# Nanobody design against a toxin from the Rhizobium/Agrobacterium group

Target toxin: MSGKSYRVTEIARLDVEDIGRYTNKTWGKRQRNDYLRALFIRFEFLAEFPYSGQKHDHIREGLFGFSEGAHVIFYRINAGGIDILRVLHQRMSLVTAPIK

Starting nanobody (numbered sequentially along the chain): QVQLVESGGGSVQAGGSLRLSCAASGYTGGIKIYGWFRQAPGKEREGVAALEPSKDSTYYADSVKGRFTVSLDNAKNTVYLQMNSLKPEDTALYYCAARLYSGYYSWNGSPFSYWGQGTQVTVSA

Here is the predicted structure of the unmutated complex.
Amino acid sequence: MSGKSYRVTEIARLDVEDIGRYTNKTWGKRQRNDYLRALFIRFEFLAEFPYSGQKHDHIREGLFGFSEGAHVIFYRINAGGIDILRVLHQRMSLVTAPIK
Amino acid sequence: QVQLVESGGGSVQAGGSLRLSCAASGYTGGIKIYGWFRQAPGKEREGVAALEPSKDSTYYADSVKGRFTVSLDNAKNTVYLQMNSLKPEDTALYYCAARLYSGYYSWNGSPFSYWGQGTQVTVSA
Repeated sequence: MSGKSYRVTEIARLDVEDIGRYTNKTWGKRQRNDYLRALFIRFEFLAEFPYSGQKHDHIREGLFGFSEGAHVIFYRINAGGIDILRVLHQRMSLVTAPIK
Repeated sequence: QVQLVESGGGSVQAGGSLRLSCAASGYTGGIKIYGWFRQAPGKEREGVAALEPSKDSTYYADSVKGRFTVSLDNAKNTVYLQMNSLKPEDTALYYCAARLYSGYYSWNGSPFSYWGQGTQVTVSA
């Protein structure tokens, strides 16, 4: 088994860190840990089933988005799996935090 | 802690149909995602279909969308893969797989922790 994988861009890593801080402050450490775990599990899932997300070609050709909790995971597909490009709150994803 | 047993494989002519079954036993209440994978000779194992019971959501590889349907019978703890309009390219060893709610995150690797033994599907031209 070749193993499909995901890579997290530096900007996406910062998005995840911001989510961690916000969820910790709002709901505490346990809920933060559970939420982050769900995000990472979803990254692994999308690497295996990359066409599960919605196409957002109108934003950028080849861009996919998949909702997890209150956030949208933005990613692109590559030969070995996916690149996680951004993880944005659902209210911010299309207007205030453009994807490059 | 979870056991998965596939059945229903066999040989069929192109254009035909087969239904695969995967009986789950053990700690089945903890299963978050069921998956179907396949591996053809000389090729890498690939995801075919997945089902997430708590979201009532199904997911498919592009190559099988519209032809394959995954479903779950909760009473029997059995997930099915209905394969219609089969093509020779669908020939492979098909595996059932499961991910639990308590799975550990990983930067790389399979999201599925439990795997069946596989069932062979052969589609003749």

All structures and binding effects described here were predicted by computation rather than measured.

## 1. G109S + P111R

With G109S + P111R in CDR3, predicted binding came out far weaker than for the starting design, the first reference (the best design so far). The binder's Pro111 had rested against target Glu44, while Gly109 had no steady contact. No reliable pose emerged, perhaps because replacing the rigid proline disturbed the loop.

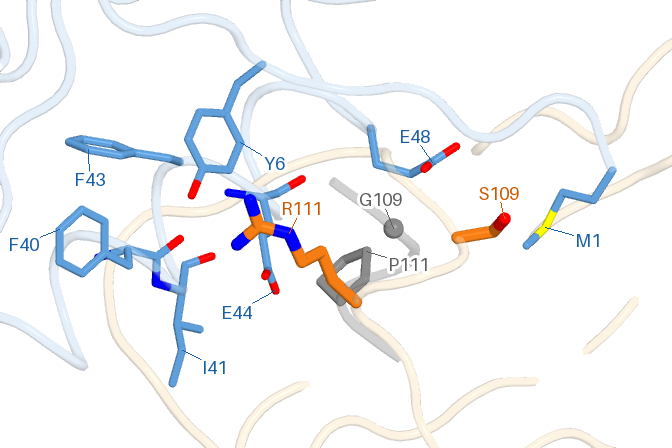
G109S + P111R overlaid on the earlier pose near target Phe40, Ile41 and Glu44, with old side chains gray, new ones orange and target residues blue. Dashes in these pictures mark polar contacts in a single prediction; some don't hold up in repeat predictions, and the text doesn't count them.

## 2. K55D + N108Q

K55D + N108Q was a large loss for predicted binding. In CDR2, Lys55 had formed a salt bridge with target Glu68 while lying near the like-charged Arg42; Asn108 in CDR3 had no stable partner. The candidate could not be placed confidently. Aspartate might suit Arg42, but would be expected to repel Glu68.

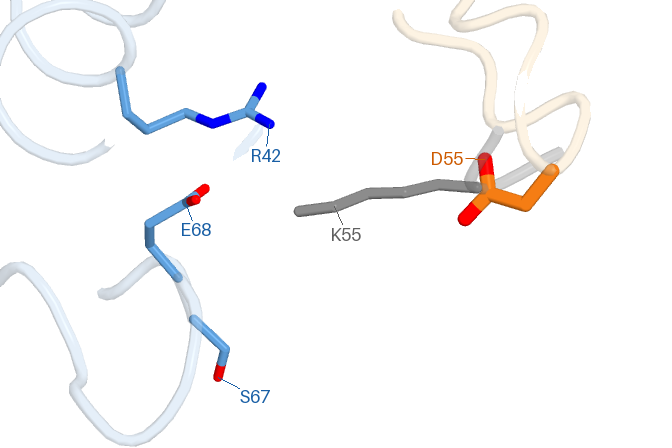
K55D overlaid on the earlier pose beside target Arg42, Ser67 and Glu68.

## 3. Y105W + W107R

Relative to the reference, Y105W + W107R in CDR3 made the modelled interaction much stronger. Tyr105 had lain against target Phe40 alone, whereas Trp105 covered Arg37, Phe40, Ile41 and Glu44 and hydrogen-bonded to Glu44. Position 107 gave up its contacts with target Val8 and Phe40, and the new arginine only grazed Glu44.

The binder's Gly103 gained a backbone hydrogen bond to target Arg37, though Arg99 now approached that like charge and lost its salt bridge to Glu44. The binder's Ser106 also lost its backbone bond to target Tyr6. The broad indole plausibly covered this helix better, but neither substitution was tested alone. Both were carried into the new reference.

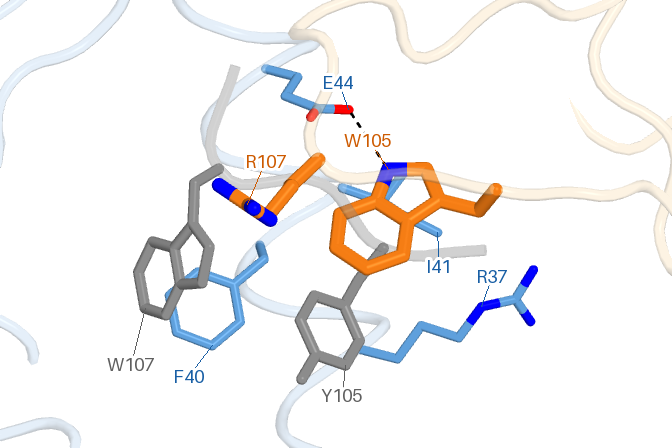
Y105W + W107R with target Arg37, Phe40, Ile41 and Glu44, the old binder overlaid on the new pose.

## 4. K55Q + Y59N

K55Q + Y59N in CDR2 appeared to impair predicted binding severely. Gln55 removed a like charge near target Arg42 and hardly reached that residue. Tyr59 had spanned target Phe45, Ser52 and Phe66, but Asn59 kept only Ser52, adding a hydrogen bond. The binder's Pro111 also left Phe45. The new polar bond probably could not repay the lost aromatic packing.

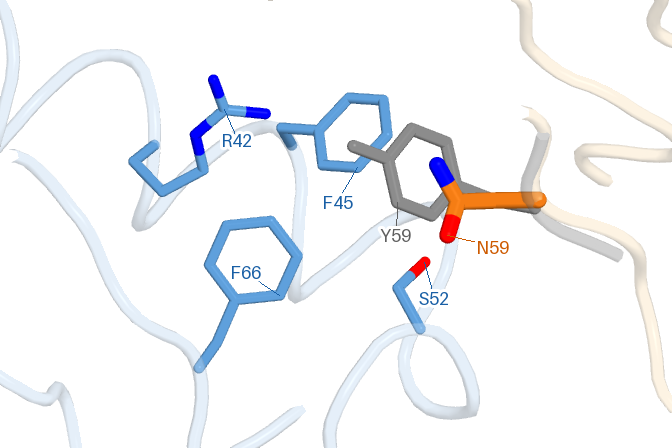
Y59N with target Arg42, Phe45, Ser52 and Phe66.

## 5. Y59D + S106P

With Y59D + S106P, the binder was predicted to hold the target far less avidly. No credible pose was found. Aspartate would put a charge where Tyr59 had met the target's Phe45 and Phe66, and proline might strain CDR3, where Ser106 had only brushed target Glu44.

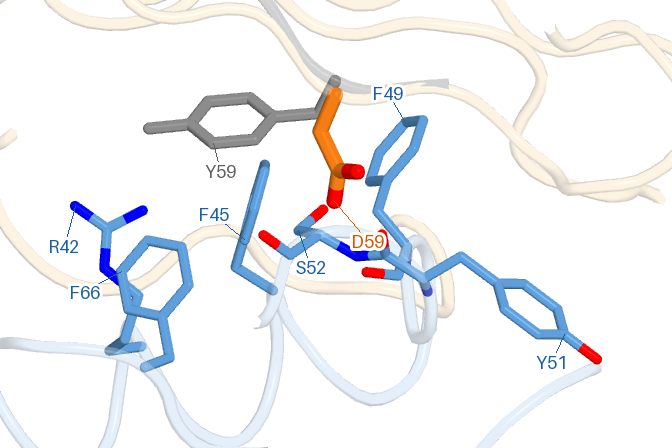
Y59D overlaid on the earlier pose near target Phe45, Ser52 and Phe66.

## 6. A50I + N108I

With A50I + N108I, computed binding came out much weaker than for the reference. Ala50 in CDR2 had nestled against target Phe45 and Phe49, while Asn108 had just reached Glu44. The pose became uncertain, possibly because isoleucine overfilled a space suited to a methyl group.

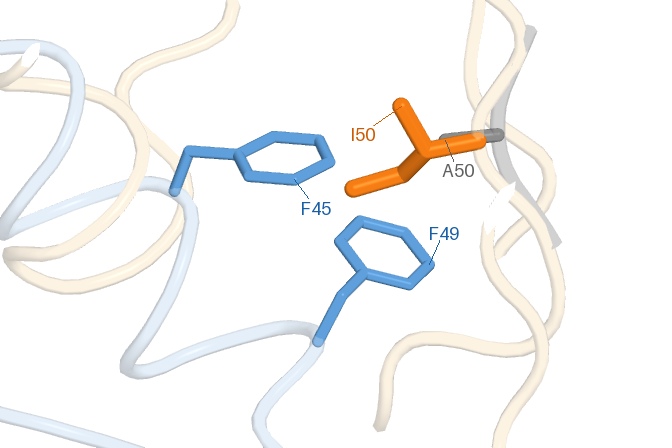
A50I overlaid on the earlier pose beside target Phe45 and Phe49.

## 7. N108G + G109S

N108G + G109S was a gain for predicted binding. Position 108 still only skimmed target Glu44, and position 109 traded a backbone hydrogen bond to Glu44 for a marginal touch. The binder's Trp105 lost both its hydrogen bond and its packing there. These contacts did not explain the gain, although moving the flexible glycine may have eased the loop. The pair joined the reference, and its tolerance of Ser109 pointed to Arg111 as the likelier problem in candidate 1.

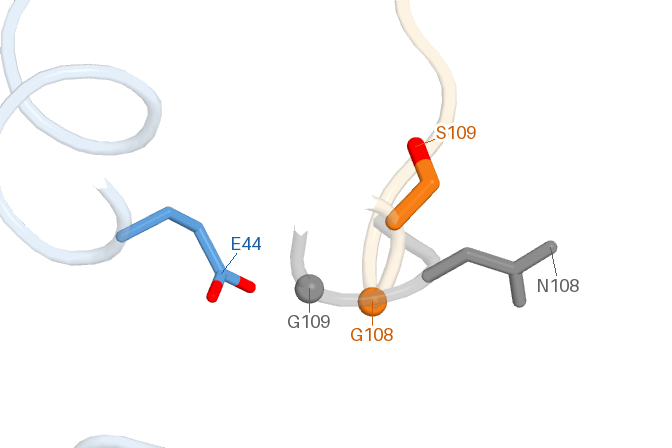
N108G + G109S beside target Glu44.

## 8. G108A + S109N

Relative to the reference, G108A + S109N made the predicted interaction weaker. Both positions lost their light touch on target Glu44. The binder's Gly103 lost its backbone bond to target Arg37, and Arg99 moved away from that charge. Even small additions here may have shifted the loop.

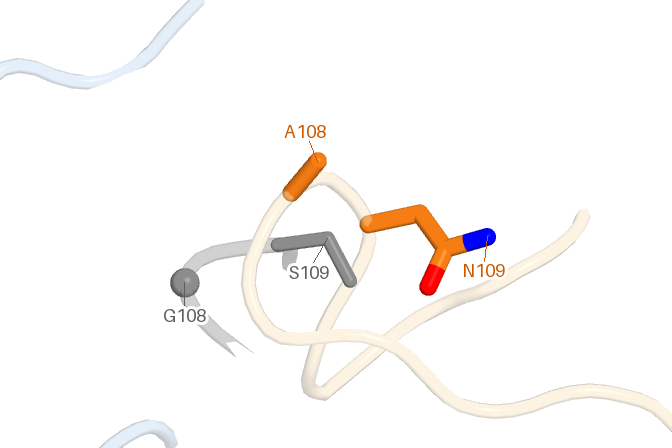
G108A + S109N, with the old binder overlaid on the new pose and no target residue close enough to draw.

## 9. Y59I + G108H

Y59I + G108H appeared to impair modelled binding greatly, and left no dependable pose. Isoleucine was hydrophobic but lacked the flat ring that Tyr59 had laid against target Phe45 and Phe66. Histidine also added bulk at the binder's Gly108, so either substitution could have been responsible.

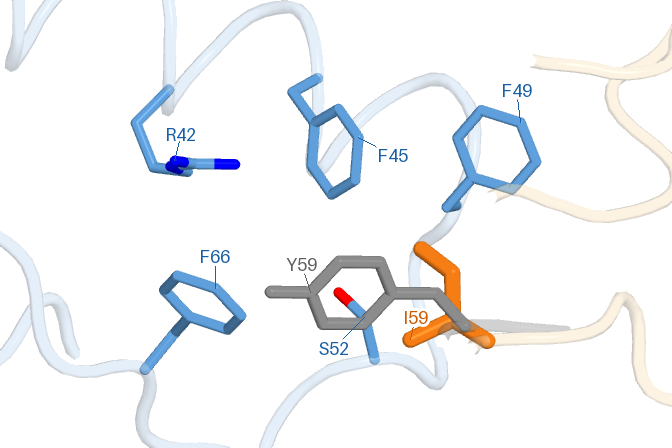
Y59I with target Phe45, Ser52 and Phe66.

## 10. E52V + G108L

With E52V + G108L, the binder was expected to bind far less avidly. Glu52 in CDR2 had formed a salt bridge with target Arg42, which valine could not supply, and leucine replaced the flexible Gly108 beside target Glu44. The candidate found no convincing pose.

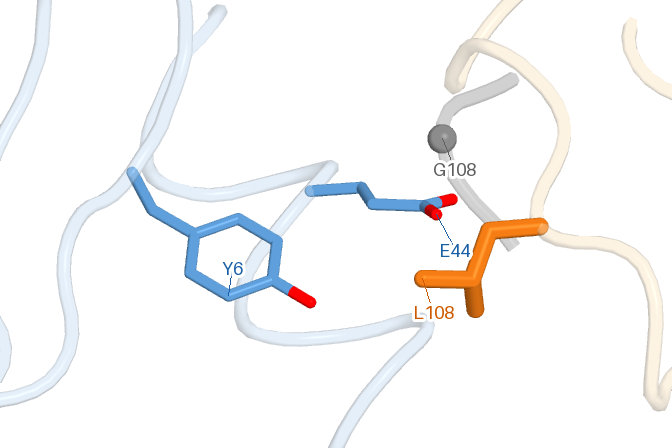
G108L near target Tyr6 and Glu44.

## 11. S109E + P111F

With S109E + P111F, predicted binding came out far weaker. Phe111 added target Ile41 to the proline's contacts with Glu44 and Phe45, while Glu109 placed an acid at the edge of Glu44. The binder's Lys55 regained target Glu68 and Trp105 regained Glu44, but Arg99 left Ile41 and Arg37, and Gly103 lost its bond to Arg37. Charge repulsion or a displaced loop may have outweighed the added packing.

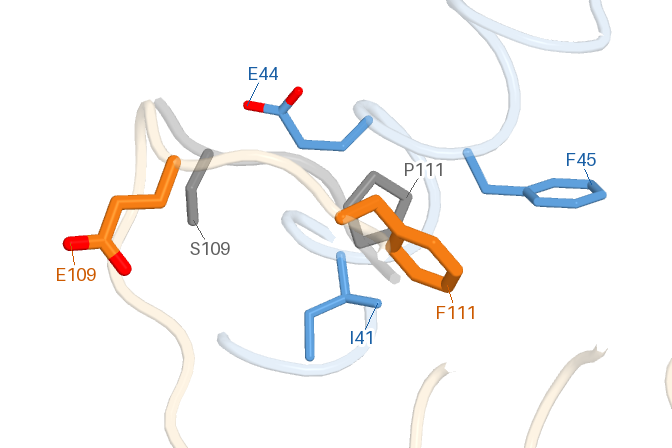
S109E + P111F with target Ile41, Glu44 and Phe45.

## 12. A50L + S109H

A50L + S109H was a heavy loss for computed binding, with no trustworthy pose. Like isoleucine, leucine may have been too large for the place of Ala50 against target Phe45 and Phe49. Histidine also enlarged the binder's Ser109 near target Glu44.

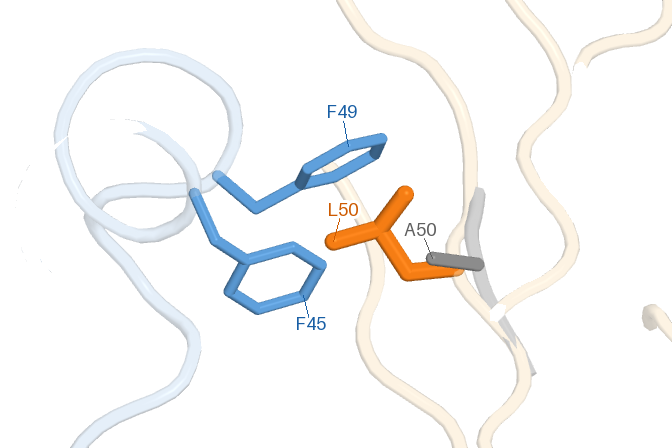
A50L overlaid on the earlier pose beside target Phe45 and Phe49.

## 13. A50T + F112W

Relative to the reference, A50T + F112W made the predicted interaction much weaker. Ala50 and the CDR3 residue Phe112 had both pressed against target Phe45 and Phe49. Enlarging both may have crowded this shared patch, and no pose could be assigned with confidence.

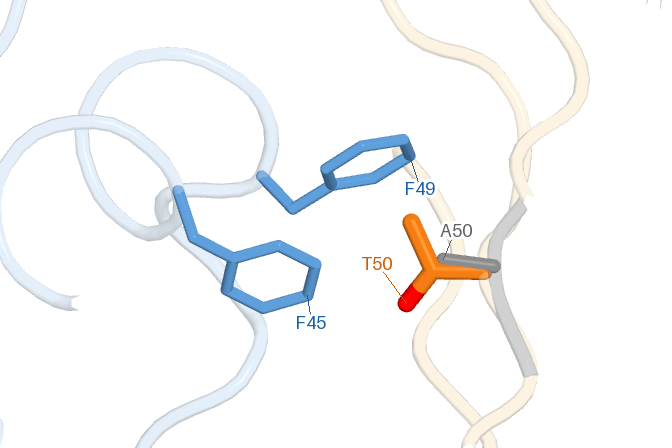
A50T overlaid on the earlier pose beside target Phe45 and Phe49.

## 14. Y59K + S109T

Y59K + S109T appeared to impair predicted binding sharply, leaving the pose unresolved. Lysine offered a flexible, charged chain where Tyr59 had met target Phe45, Ser52 and Phe66. That seemed a likelier cause than the extra methyl at binder position 109, though the two were not separated.

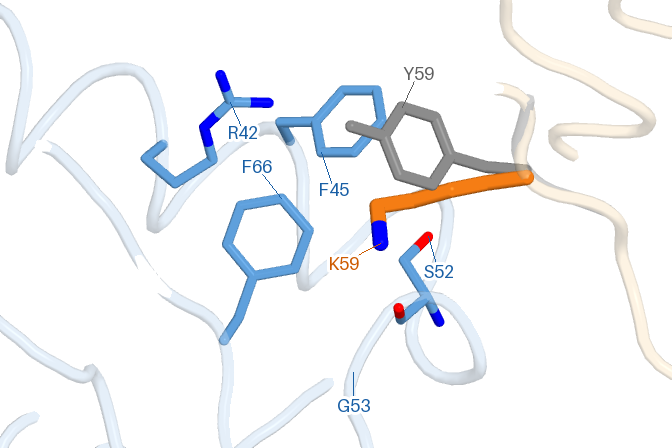
Y59K overlaid on the earlier pose near target Phe45, Ser52 and Phe66.

## 15. G108S + F112L

With G108S + F112L, the modelled binder held the target far less avidly. Leu112 lost the phenylalanine's contacts with target Phe45 and Phe49, and Ser108 no longer reached Glu44. The binder's Pro111 left Phe45, and Gly103 lost its bond to Arg37. Lys32 gained contact with target Ile41, and Lys55 and Arg99 formed salt bridges to target Glu68 and Glu44, respectively, but these apparently did not compensate.

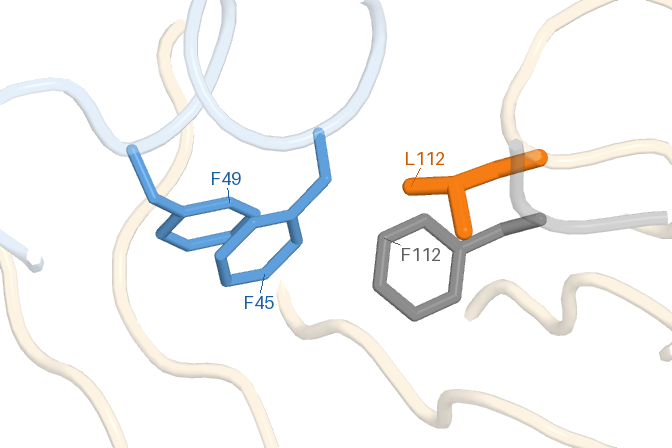
F112L with target Phe45 and Phe49.

## 16. I31V + R99L

With I31V + R99L, predicted binding came out stronger than for the reference. Position 31 in CDR1 made no steady contact before or after. In CDR3, Leu99 preserved the arginine's packing on target Ile41 without its positive charge near Arg37, which plausibly relieved repulsion.

The binder's Tyr101 and framework Gly47 gained backbone hydrogen bonds to target Arg37 and Glu48, respectively, and Lys32 formed a salt bridge with Glu68. The binder's Lys55 moved away from target Arg42, and Pro111 left Phe45. Both substitutions were carried forward, their separate effects unknown.

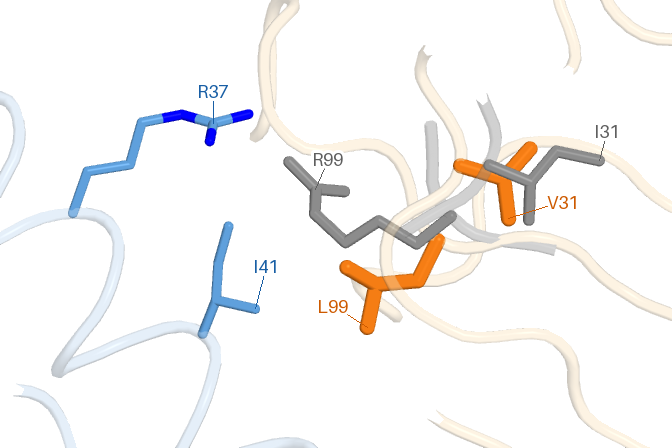
I31V + R99L with target Arg37 and Ile41.

## 17. G103W + R107S

G103W + R107S in CDR3 was a loss for predicted binding. Trp103 leaned on target Ile41 and Glu44 but lacked the glycine's backbone bond to Arg37, and Ser107 lost the contact Arg107 had by then made with Phe40. The new backbone bonds of the binder's Gly47 and Tyr101 disappeared, Trp105 left target Ile41, and Lys55 returned near Arg42. The added ring may have displaced existing contacts.

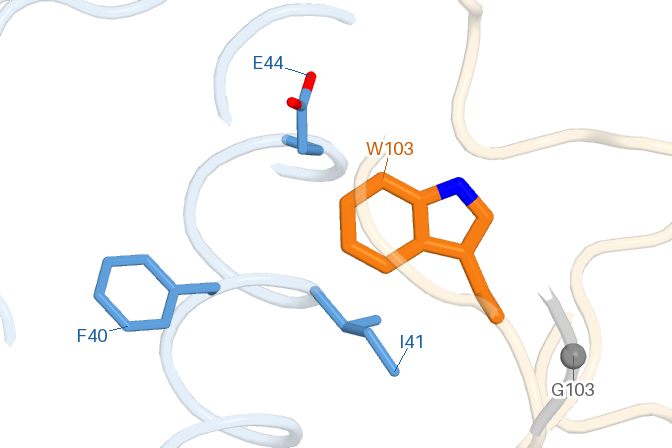
G103W with target Phe40, Ile41 and Glu44, the old binder overlaid on the new pose.

## What the predictions favored

Candidate 16 was the best design, combining I31V + R99L + Y105W + W107R + N108G + G109S. Its predicted binding was far stronger than the start's, with a confidently modelled interface.

Final nanobody: QVQLVESGGGSVQAGGSLRLSCAASGYTGGVKIYGWFRQAPGKEREGVAALEPSKDSTYYADSVKGRFTVSLDNAKNTVYLQMNSLKPEDTALYYCAALLYSGYWSRGSSPFSYWGQGTQVTVSA

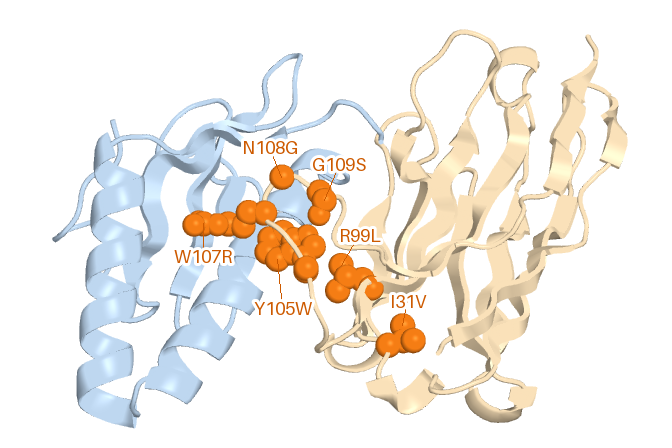
The final complex, with the target pale blue, the binder pale orange and side chains differing from the start as orange spheres.

Because substitutions came in pairs, preferences at single positions remained inferences. The predictions favored close, nonpolar coverage of the target's Phe45, Phe49 and Phe66, supplied by the binder's small Ala50 and aromatic Tyr59 and Phe112, alongside Ile33 and Phe37. Along the target helix at Phe40, Ile41 and Glu44, they favored a broad Trp105, an uncharged Leu99 and a compact Pro111, supported by Arg107 and a small Gly108–Ser109 pair.

Around these patches, the favored design paired binder Glu52 with target Arg42 and binder Lys32 with target Glu68, kept Lys55 hydrogen-bonded to the backbone of target Ser67, and met target Arg37 through the backbone of Tyr101 and Gly103. The predictions argued against enlarging binder positions 50, 103, 108, 109 or 111, replacing Tyr59 or Phe112, or facing the target's Arg37, Glu44 and Glu68 with like charges.